# Minibinder mutants against a Golgi-associated plant pathogenesis-related protein 1-like target

The target is Golgi-associated plant pathogenesis-related protein 1-like, from Homosclerophorida.

Target sequence: MGCTGSRGLGEFERDALESHNRYRKKHGAPPLRWSNECQRFARNWANHLAKTGKFEHGNHSGMGQNLGMVYGKEATGEGVTTMWYDEVQSYSFNNPSFQSNTGHFTQVVWKETKEFGIAKAVAKDGKVYMVGNYKPPGNVMNHFAENVERAK

Starting binder sequence: QKVYEESGFTAHLRINGERIELEGPPKSISSPSGKRQAEKFKKKVLEVLDEYYKDYPKERKEIKKALKEKDYDKAYKLLEKLNKKAEKQ

The two are predicted to dock like this:
Amino acid sequence: MGCTGSRGLGEFERDALESHNRYRKKHGAPPLRWSNECQRFARNWANHLAKTGKFEHGNHSGMGQNLGMVYGKEATGEGVTTMWYDEVQSYSFNNPSFQSNTGHFTQVVWKETKEFGIAKAVAKDGKVYMVGNYKPPGNVMNHFAENVERAK
Amino acid sequence: QKVYEESGFTAHLRINGERIELEGPPKSISSPSGKRQAEKFKKKVLEVLDEYYKDYPKERKEIKKALKEKDYDKAYKLLEKLNKKAEKQ
């Protein structure tokens, strides 16, 4: 229906998608579209994380994936997106490549990624696990220069 | 008040036009989570070397040495260099 596909989304999901697209615009990346498929994989993995407490990637089926966890504060789509994006402060635009501490940021702004879905799950101990899945995946070796541009 | 991030991230590489999944190297191996990420990364790198880079014995040896030394960032960078070299040939 719309270009971004946010119609009918809950507040958390809409907030995450819109926040992604605000940051992406700053970096010259086209907006992401919402993907129910990406969210389905993200939901399954968020539920797994909440059940096990093992904070690790999984169930991404060739998609890119960003993870977040919050405890003791509200879990918002903007909040988790900003946490991932803030790694931009450490990214070396003069040497665009992999950096072990900026992989969440580079996925958020990855130009060739088109689709996004996010889910959260609350663990019994009150931790909230948030999982974002991306299609096509970002963080492809040797393709950072054309996919991660400086903010304007 | 506290937000955790996984120390690794999903990564990919292209070999002969095919997109191959790779685990990212860990940010640190001082925690159980980081150690698990390191083992996943090492396993996947070795699988990629064996399946796709048999014809590059020097580069395989360098990458395996970096993994043995637990220098996972170096192993990743060496694989990145090998990937770039192989795609140009």

All structures and effects on binding described here are computed rather than measured.

## 1. Positions 12 and 64

When introduced into the starting binder, H to Y at position 12 and K to E at position 64 improve predicted binding. Y12, on strand 1, keeps the histidine's backbone hydrogen bonds with target N139 and M141 and its packing against P137. It also reaches target M63 and V140 and hydrogen-bonds to the M63 backbone. Position 64, on helix 2, stays out of steady contact, so the tyrosine is the likelier contributor, although it is not isolated. This mutant becomes the template.

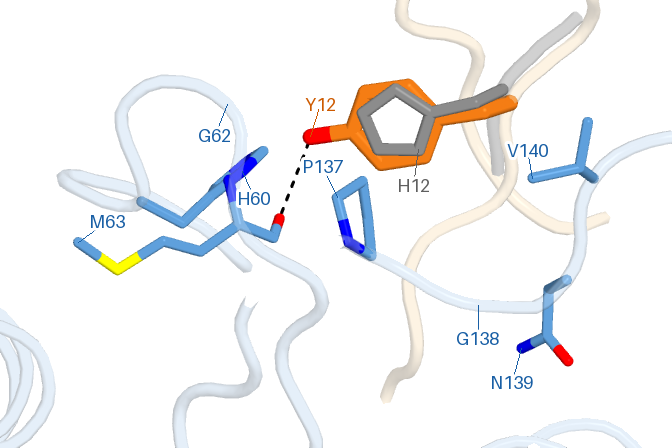
H to Y at position 12 near target M63, P137 and V140, with the old side chain gray, the new one orange and target residues blue. Throughout, dashed lines are the polar contacts of just the one model drawn; the text follows the consensus of the predictions, so the two can differ.

## 2. Positions 10 and 83

If the template is given T to S at position 10 and N to H at position 83, it is predicted to bind worse. T10, on strand 1, rests against target H57, H60 and Q65 and forms hydrogen bonds with Q65 and N139. Serine, lacking the methyl group, makes only a hydrogen bond to H60. On helix 3, H83 replaces a hydrogen bond to target N142 with packing. Either loss could matter, and neither change is kept.

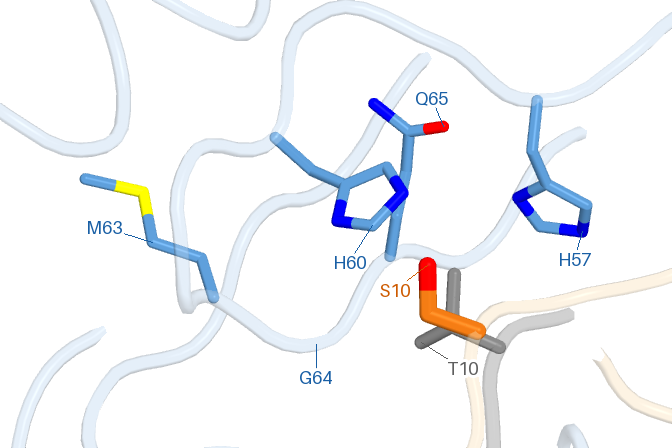
T to S at position 10, with target H57, H60 and Q65.

## 3. Positions 22 and 84

With the template as the baseline, L to M at position 22 and K to F at position 84 leave predicted affinity about level. L22, on strand 2, only grazes target M141, and methionine makes no lasting contact. On helix 3, F84 lies against target N142 as the lysine does, so the ring finds no new partner. The template stands.

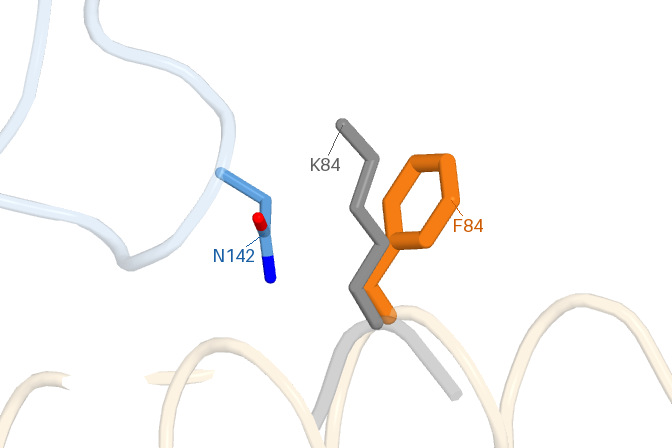
K to F at position 84, with target N142.

## 4. Positions 16 and 19

In the modelled complex, the mutant with N to K at position 16 and R to L at position 19 binds more favorably than the template. Loop position 16 has no steady target contact in either form. On strand 2, L19 gives up the arginine's salt bridge with target E112 but extends its packing from P137 to V140. Nonpolar contact may be worth more here than the ion pair, though the changes are not separated. Both enter the template.

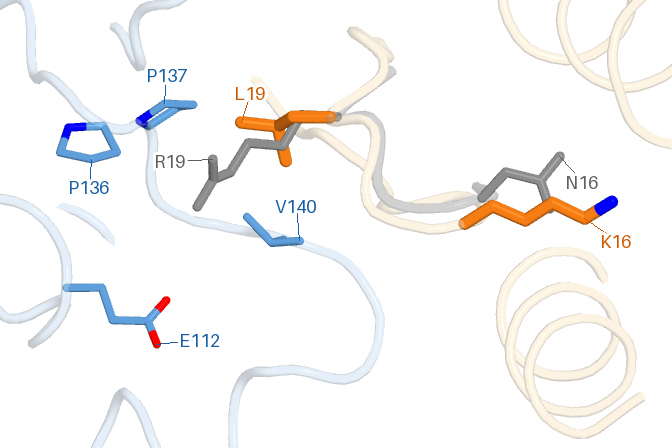
R to L at position 19 and N to K at position 16, with target E112, P137 and V140.

## 5. Position 83

Introduced alone, N to H at position 83 has little effect on predicted binding. Histidine lies against target M141 and N142, while the hydrogen bonds to N142 from binder positions 83 and 80 disappear. This tolerance points to the serine as the liability in mutant 2, albeit on an earlier template. N83 is retained.

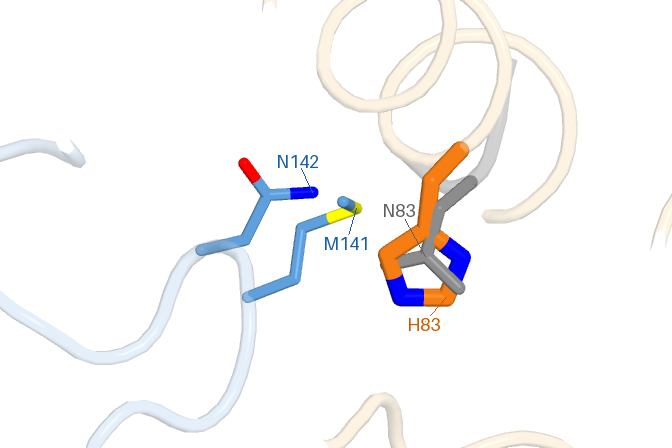
N to H at position 83, with target M141 and N142.

## 6. Position 4

Given Y to F at position 4, the binder is expected to bind about as well as before. Y4, in the N-terminal loop, packs against target M69 and pairs with its backbone, whereas F4 only brushes target F55 and M83. Neither the hydroxyl nor the M69 contact appears essential. The template is unchanged.

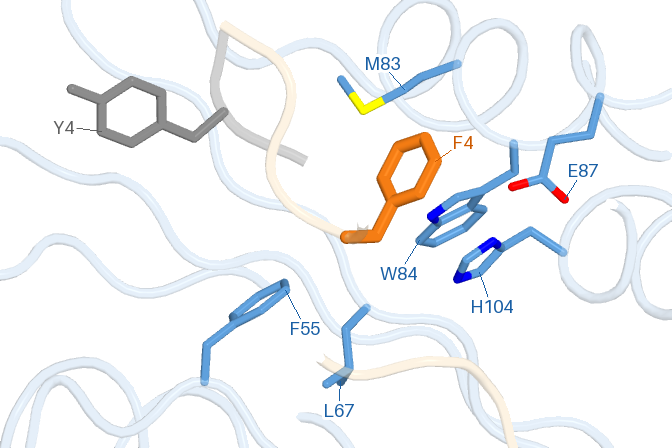
Y to F at position 4, with the old binder superposed on the new pose near target F55 and M83.

## 7. Position 6

Relative to the template, E to D at position 6 keeps predicted affinity near baseline. The shorter acid largely withdraws from target F55, and binder Y4 loses its packing against target M69. This loop again seems to tolerate looser contact. E6 stays.

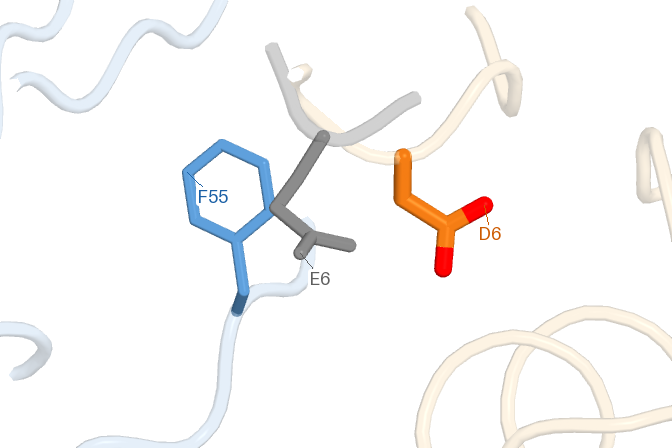
E to D at position 6, with target F55.

## 8. Positions 4 and 76

The modelled mutant with Y to F at position 4 and Y to K at position 76 binds less favorably than the template. F4 still touches target M69. On helix 3, Y76 spans target F98 and M141, whereas lysine contacts only F98, adding a hydrogen bond to its backbone. Since the position 4 change is neutral alone, losing the ring across this hydrophobic pair is the probable cause. Both changes are dropped.

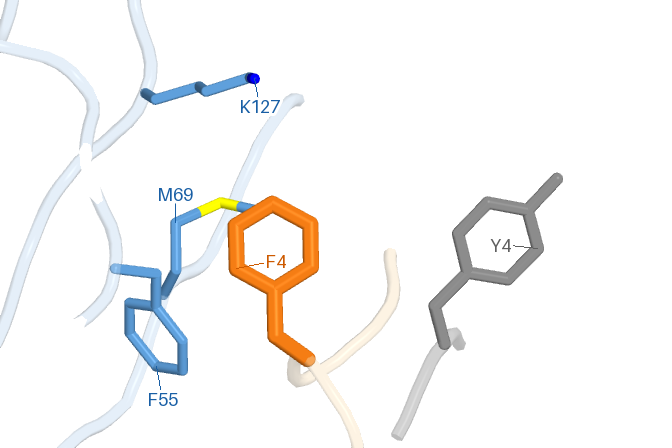
Y to F at position 4, with the old binder superposed on the new pose near target F55 and M69.

## 9. Positions 19 and 25

Together, L to M at position 19 and P to F at position 25 impair predicted binding. M19 holds target V140 but loses P137. Loop residue F25 adds target S100 to the proline's contact with F98, while binder G8 loses its hydrogen bond to target H57. Poorer fit at 19 or loss of proline's rigidity could be responsible. The template stands.

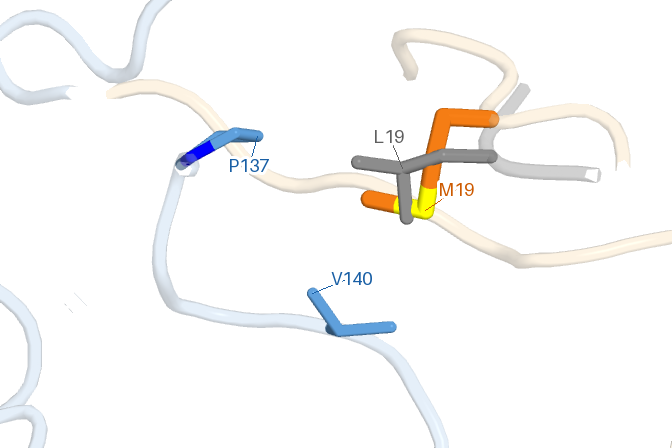
L to M at position 19, with target P137 and V140.

## 10. Position 23

If given E to Y at position 23, the binder is predicted to bind better. The glutamate on strand 2 hardly reaches target H60, whereas tyrosine packs against it, taking over from binder E21. An aromatic ring plausibly offers the imidazole a broader surface than a flexible acid does. This mutant becomes the template.

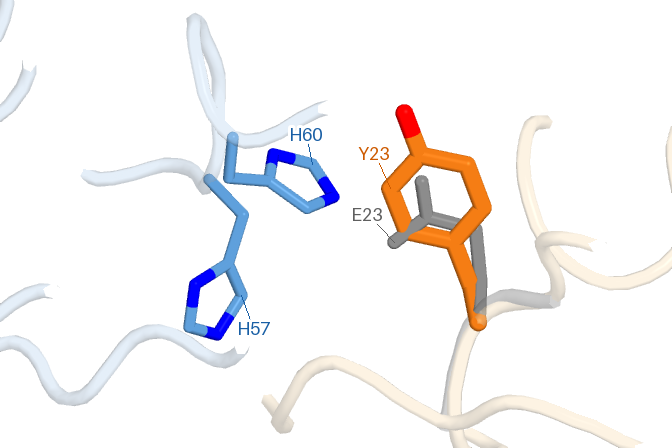
E to Y at position 23, with target H57 and H60.

## 11. Positions 10 and 27

Against the new template, T to S at position 10 and K to F at position 27 sharply lower predicted affinity. S10 keeps the hydrogen bonds with target Q65 and N139 but loses the packing against H57, H60 and Q65. Loop position 27 shifts from target N101 to H104. Mutant 2 loses the same packing at position 10, suggesting that the threonine methyl matters, although F27 may share the cost. Neither change is kept.

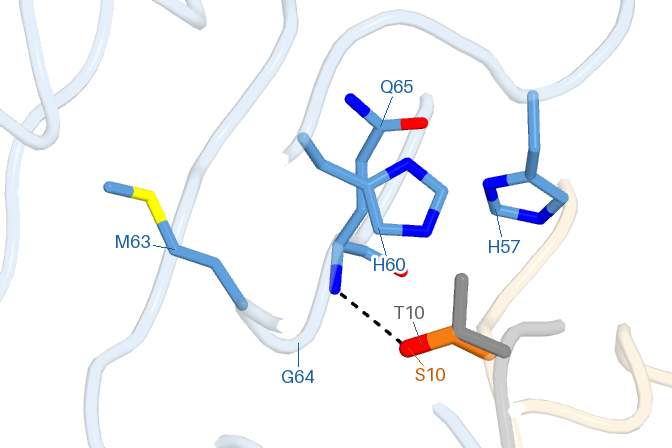
T to S at position 10, with target H57, H60 and Q65.

## 12. Positions 1 and 79

In the modelled complex, the mutant with Q to L at position 1 and L to W at position 79 binds less favorably. The N-terminal leucine settles against target Y71, and W79, on helix 3, contacts target M141 as L79 does. Elsewhere, binder Y12 loses hydrogen bonds to target H60 and G62, and binder R36 loses its salt bridge with target E56. The bulky indole may displace the binder, but this is not isolated. The template stands.

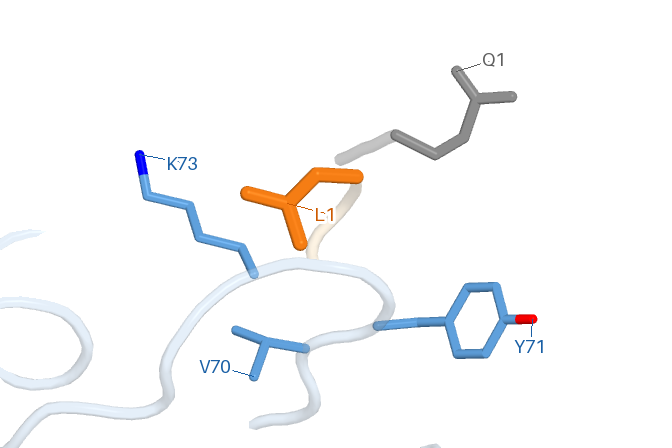
Q to L at position 1, with target V70, Y71 and K73.

## 13. Positions 12 and 80

When introduced together, Y to W at position 12 and E to Q at position 80 greatly impair predicted binding. W12 keeps the backbone pairing with target N139 and M141 but lacks the tyrosine's hydrogen bonds to the backbone of target H60, G62 and M63. On helix 3, Q80 gains hydrogen bonds to target S97 and N142. The missing hydroxyl is a plausible cause, but the lost charge may also count. Both changes are discarded.

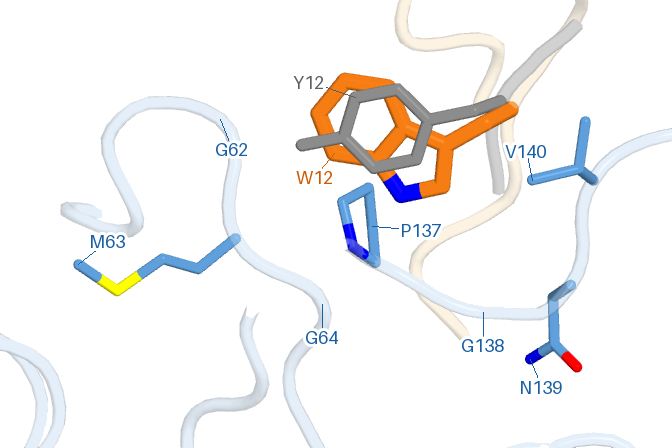
Y to W at position 12, with target G62, M63, P137 and V140.

## 14. Positions 6 and 12

Given E to Y at position 6 and Y to F at position 12, the binder is expected to bind worse. Y6 loses a hydrogen bond to target H57 but spreads across F55, E56, H57 and L67. F12 packs much like tyrosine, yet cannot hydrogen-bond to the target's H60–M63 loop. This again suggests a role for the hydroxyl, without excluding an effect of Y6. The template is unchanged.

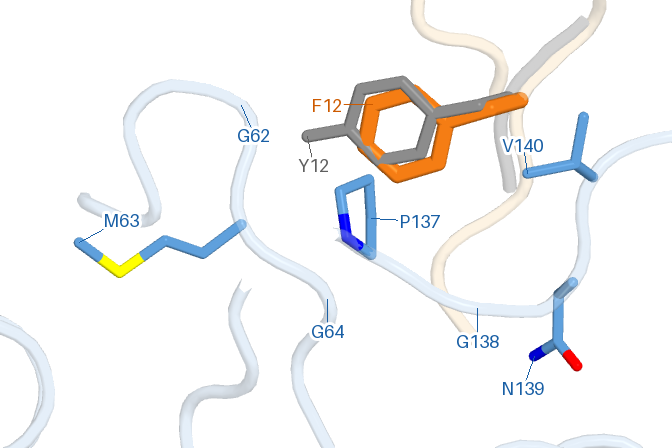
Y to F at position 12, with target G62, M63, P137 and V140.

## 15. Position 14

Compared with the template, R to E at position 14 leaves predicted affinity about the same. The arginine on strand 1 only skims target E112, V140 and H143, while glutamate hydrogen-bonds to H143. Tolerance of a charge reversal suggests a peripheral position. R14 is retained.

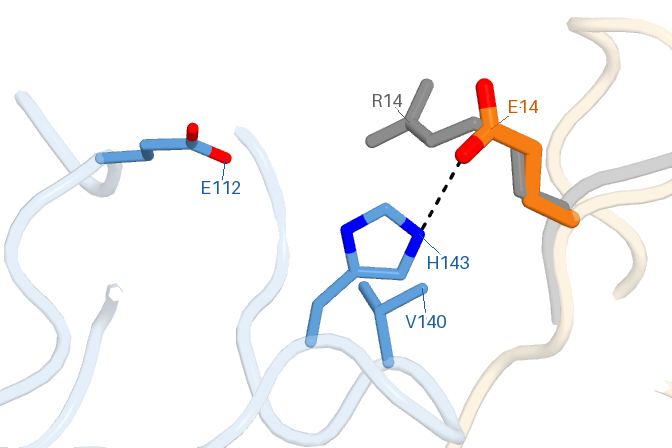
R to E at position 14, with target E112, V140 and H143.

## 16. Positions 36 and 80

The modelled mutant with R to K at position 36 and E to Q at position 80 binds far less favorably. On helix 1, K36 preserves the salt bridge with target E56 but loses packing against target K54. Q80 keeps the glutamate's contacts with target M141 and N142. These small differences do not explain so large a drop. Q80 is shared with mutant 13 and is therefore suspect, but neither mutant isolates it. Neither change is kept.

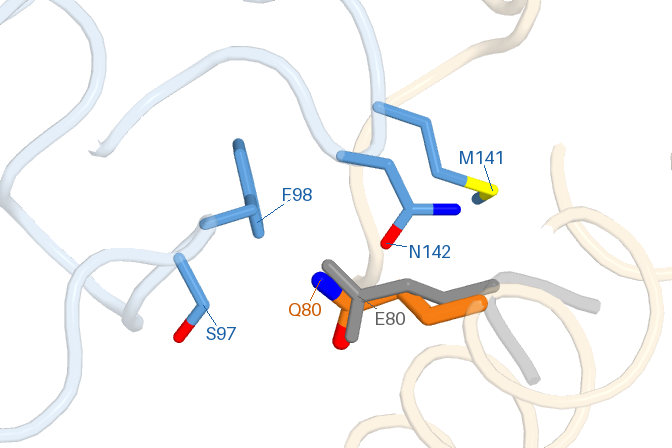
E to Q at position 80, with target S97, F98, M141 and N142.

## 17. Position 22

When introduced into the template, L to K at position 22 severely impairs predicted binding. Both residues merely graze target M141, so direct contact offers no explanation, although binder Y12 loses a hydrogen bond to target H60. Since methionine is tolerated in mutant 3, this position may need a nonpolar side chain to support the binder's own fold. L22 stays.

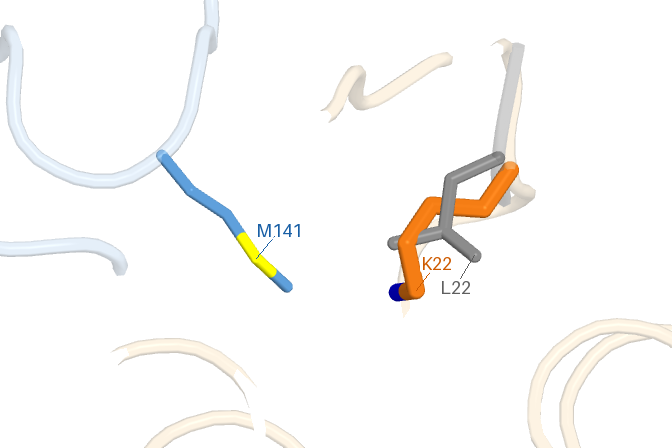
L to K at position 22, with target M141.

## Final design and target preferences

The best design is mutant 10, which has a confidently modelled interface and is predicted to bind far better than the starting binder. It carries H to Y at position 12, N to K at 16, R to L at 19, E to Y at 23 and K to E at 64.

Final binder sequence: QKVYEESGFTAYLRIKGELIELYGPPKSISSPSGKRQAEKFKKKVLEVLDEYYKDYPKERKEIEKALKEKDYDKAYKLLEKLNKKAEKQ

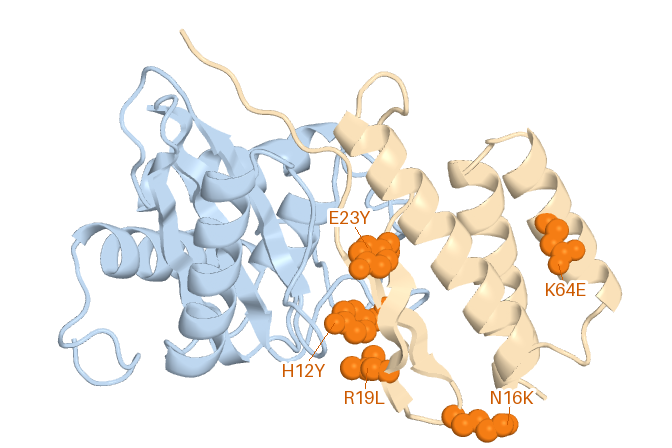
The final complex, with the target pale blue, the binder pale orange and the changed side chains as orange spheres.

The predictions favor a binder strand that pairs with the backbone of target N139 and M141, with tyrosine at position 12 reaching the H60–M63 loop and threonine at 10 against H57, H60 and Q65. They also favor leucine at 19 on target P137 and V140, tyrosine at 23 on H60, and tyrosine at 76 across F98 and M141. Binder R36 and K40 supply positive charge opposite target E56, while positions 4, 14 and 83 tolerate the changes tried.

The predictions argue most directly against lysine at 22, and probably against lysine at 76 and serine at 10. On the weaker evidence of paired changes, they also disfavor removing the hydroxyl at 12, neutralizing E80 or enlarging L79.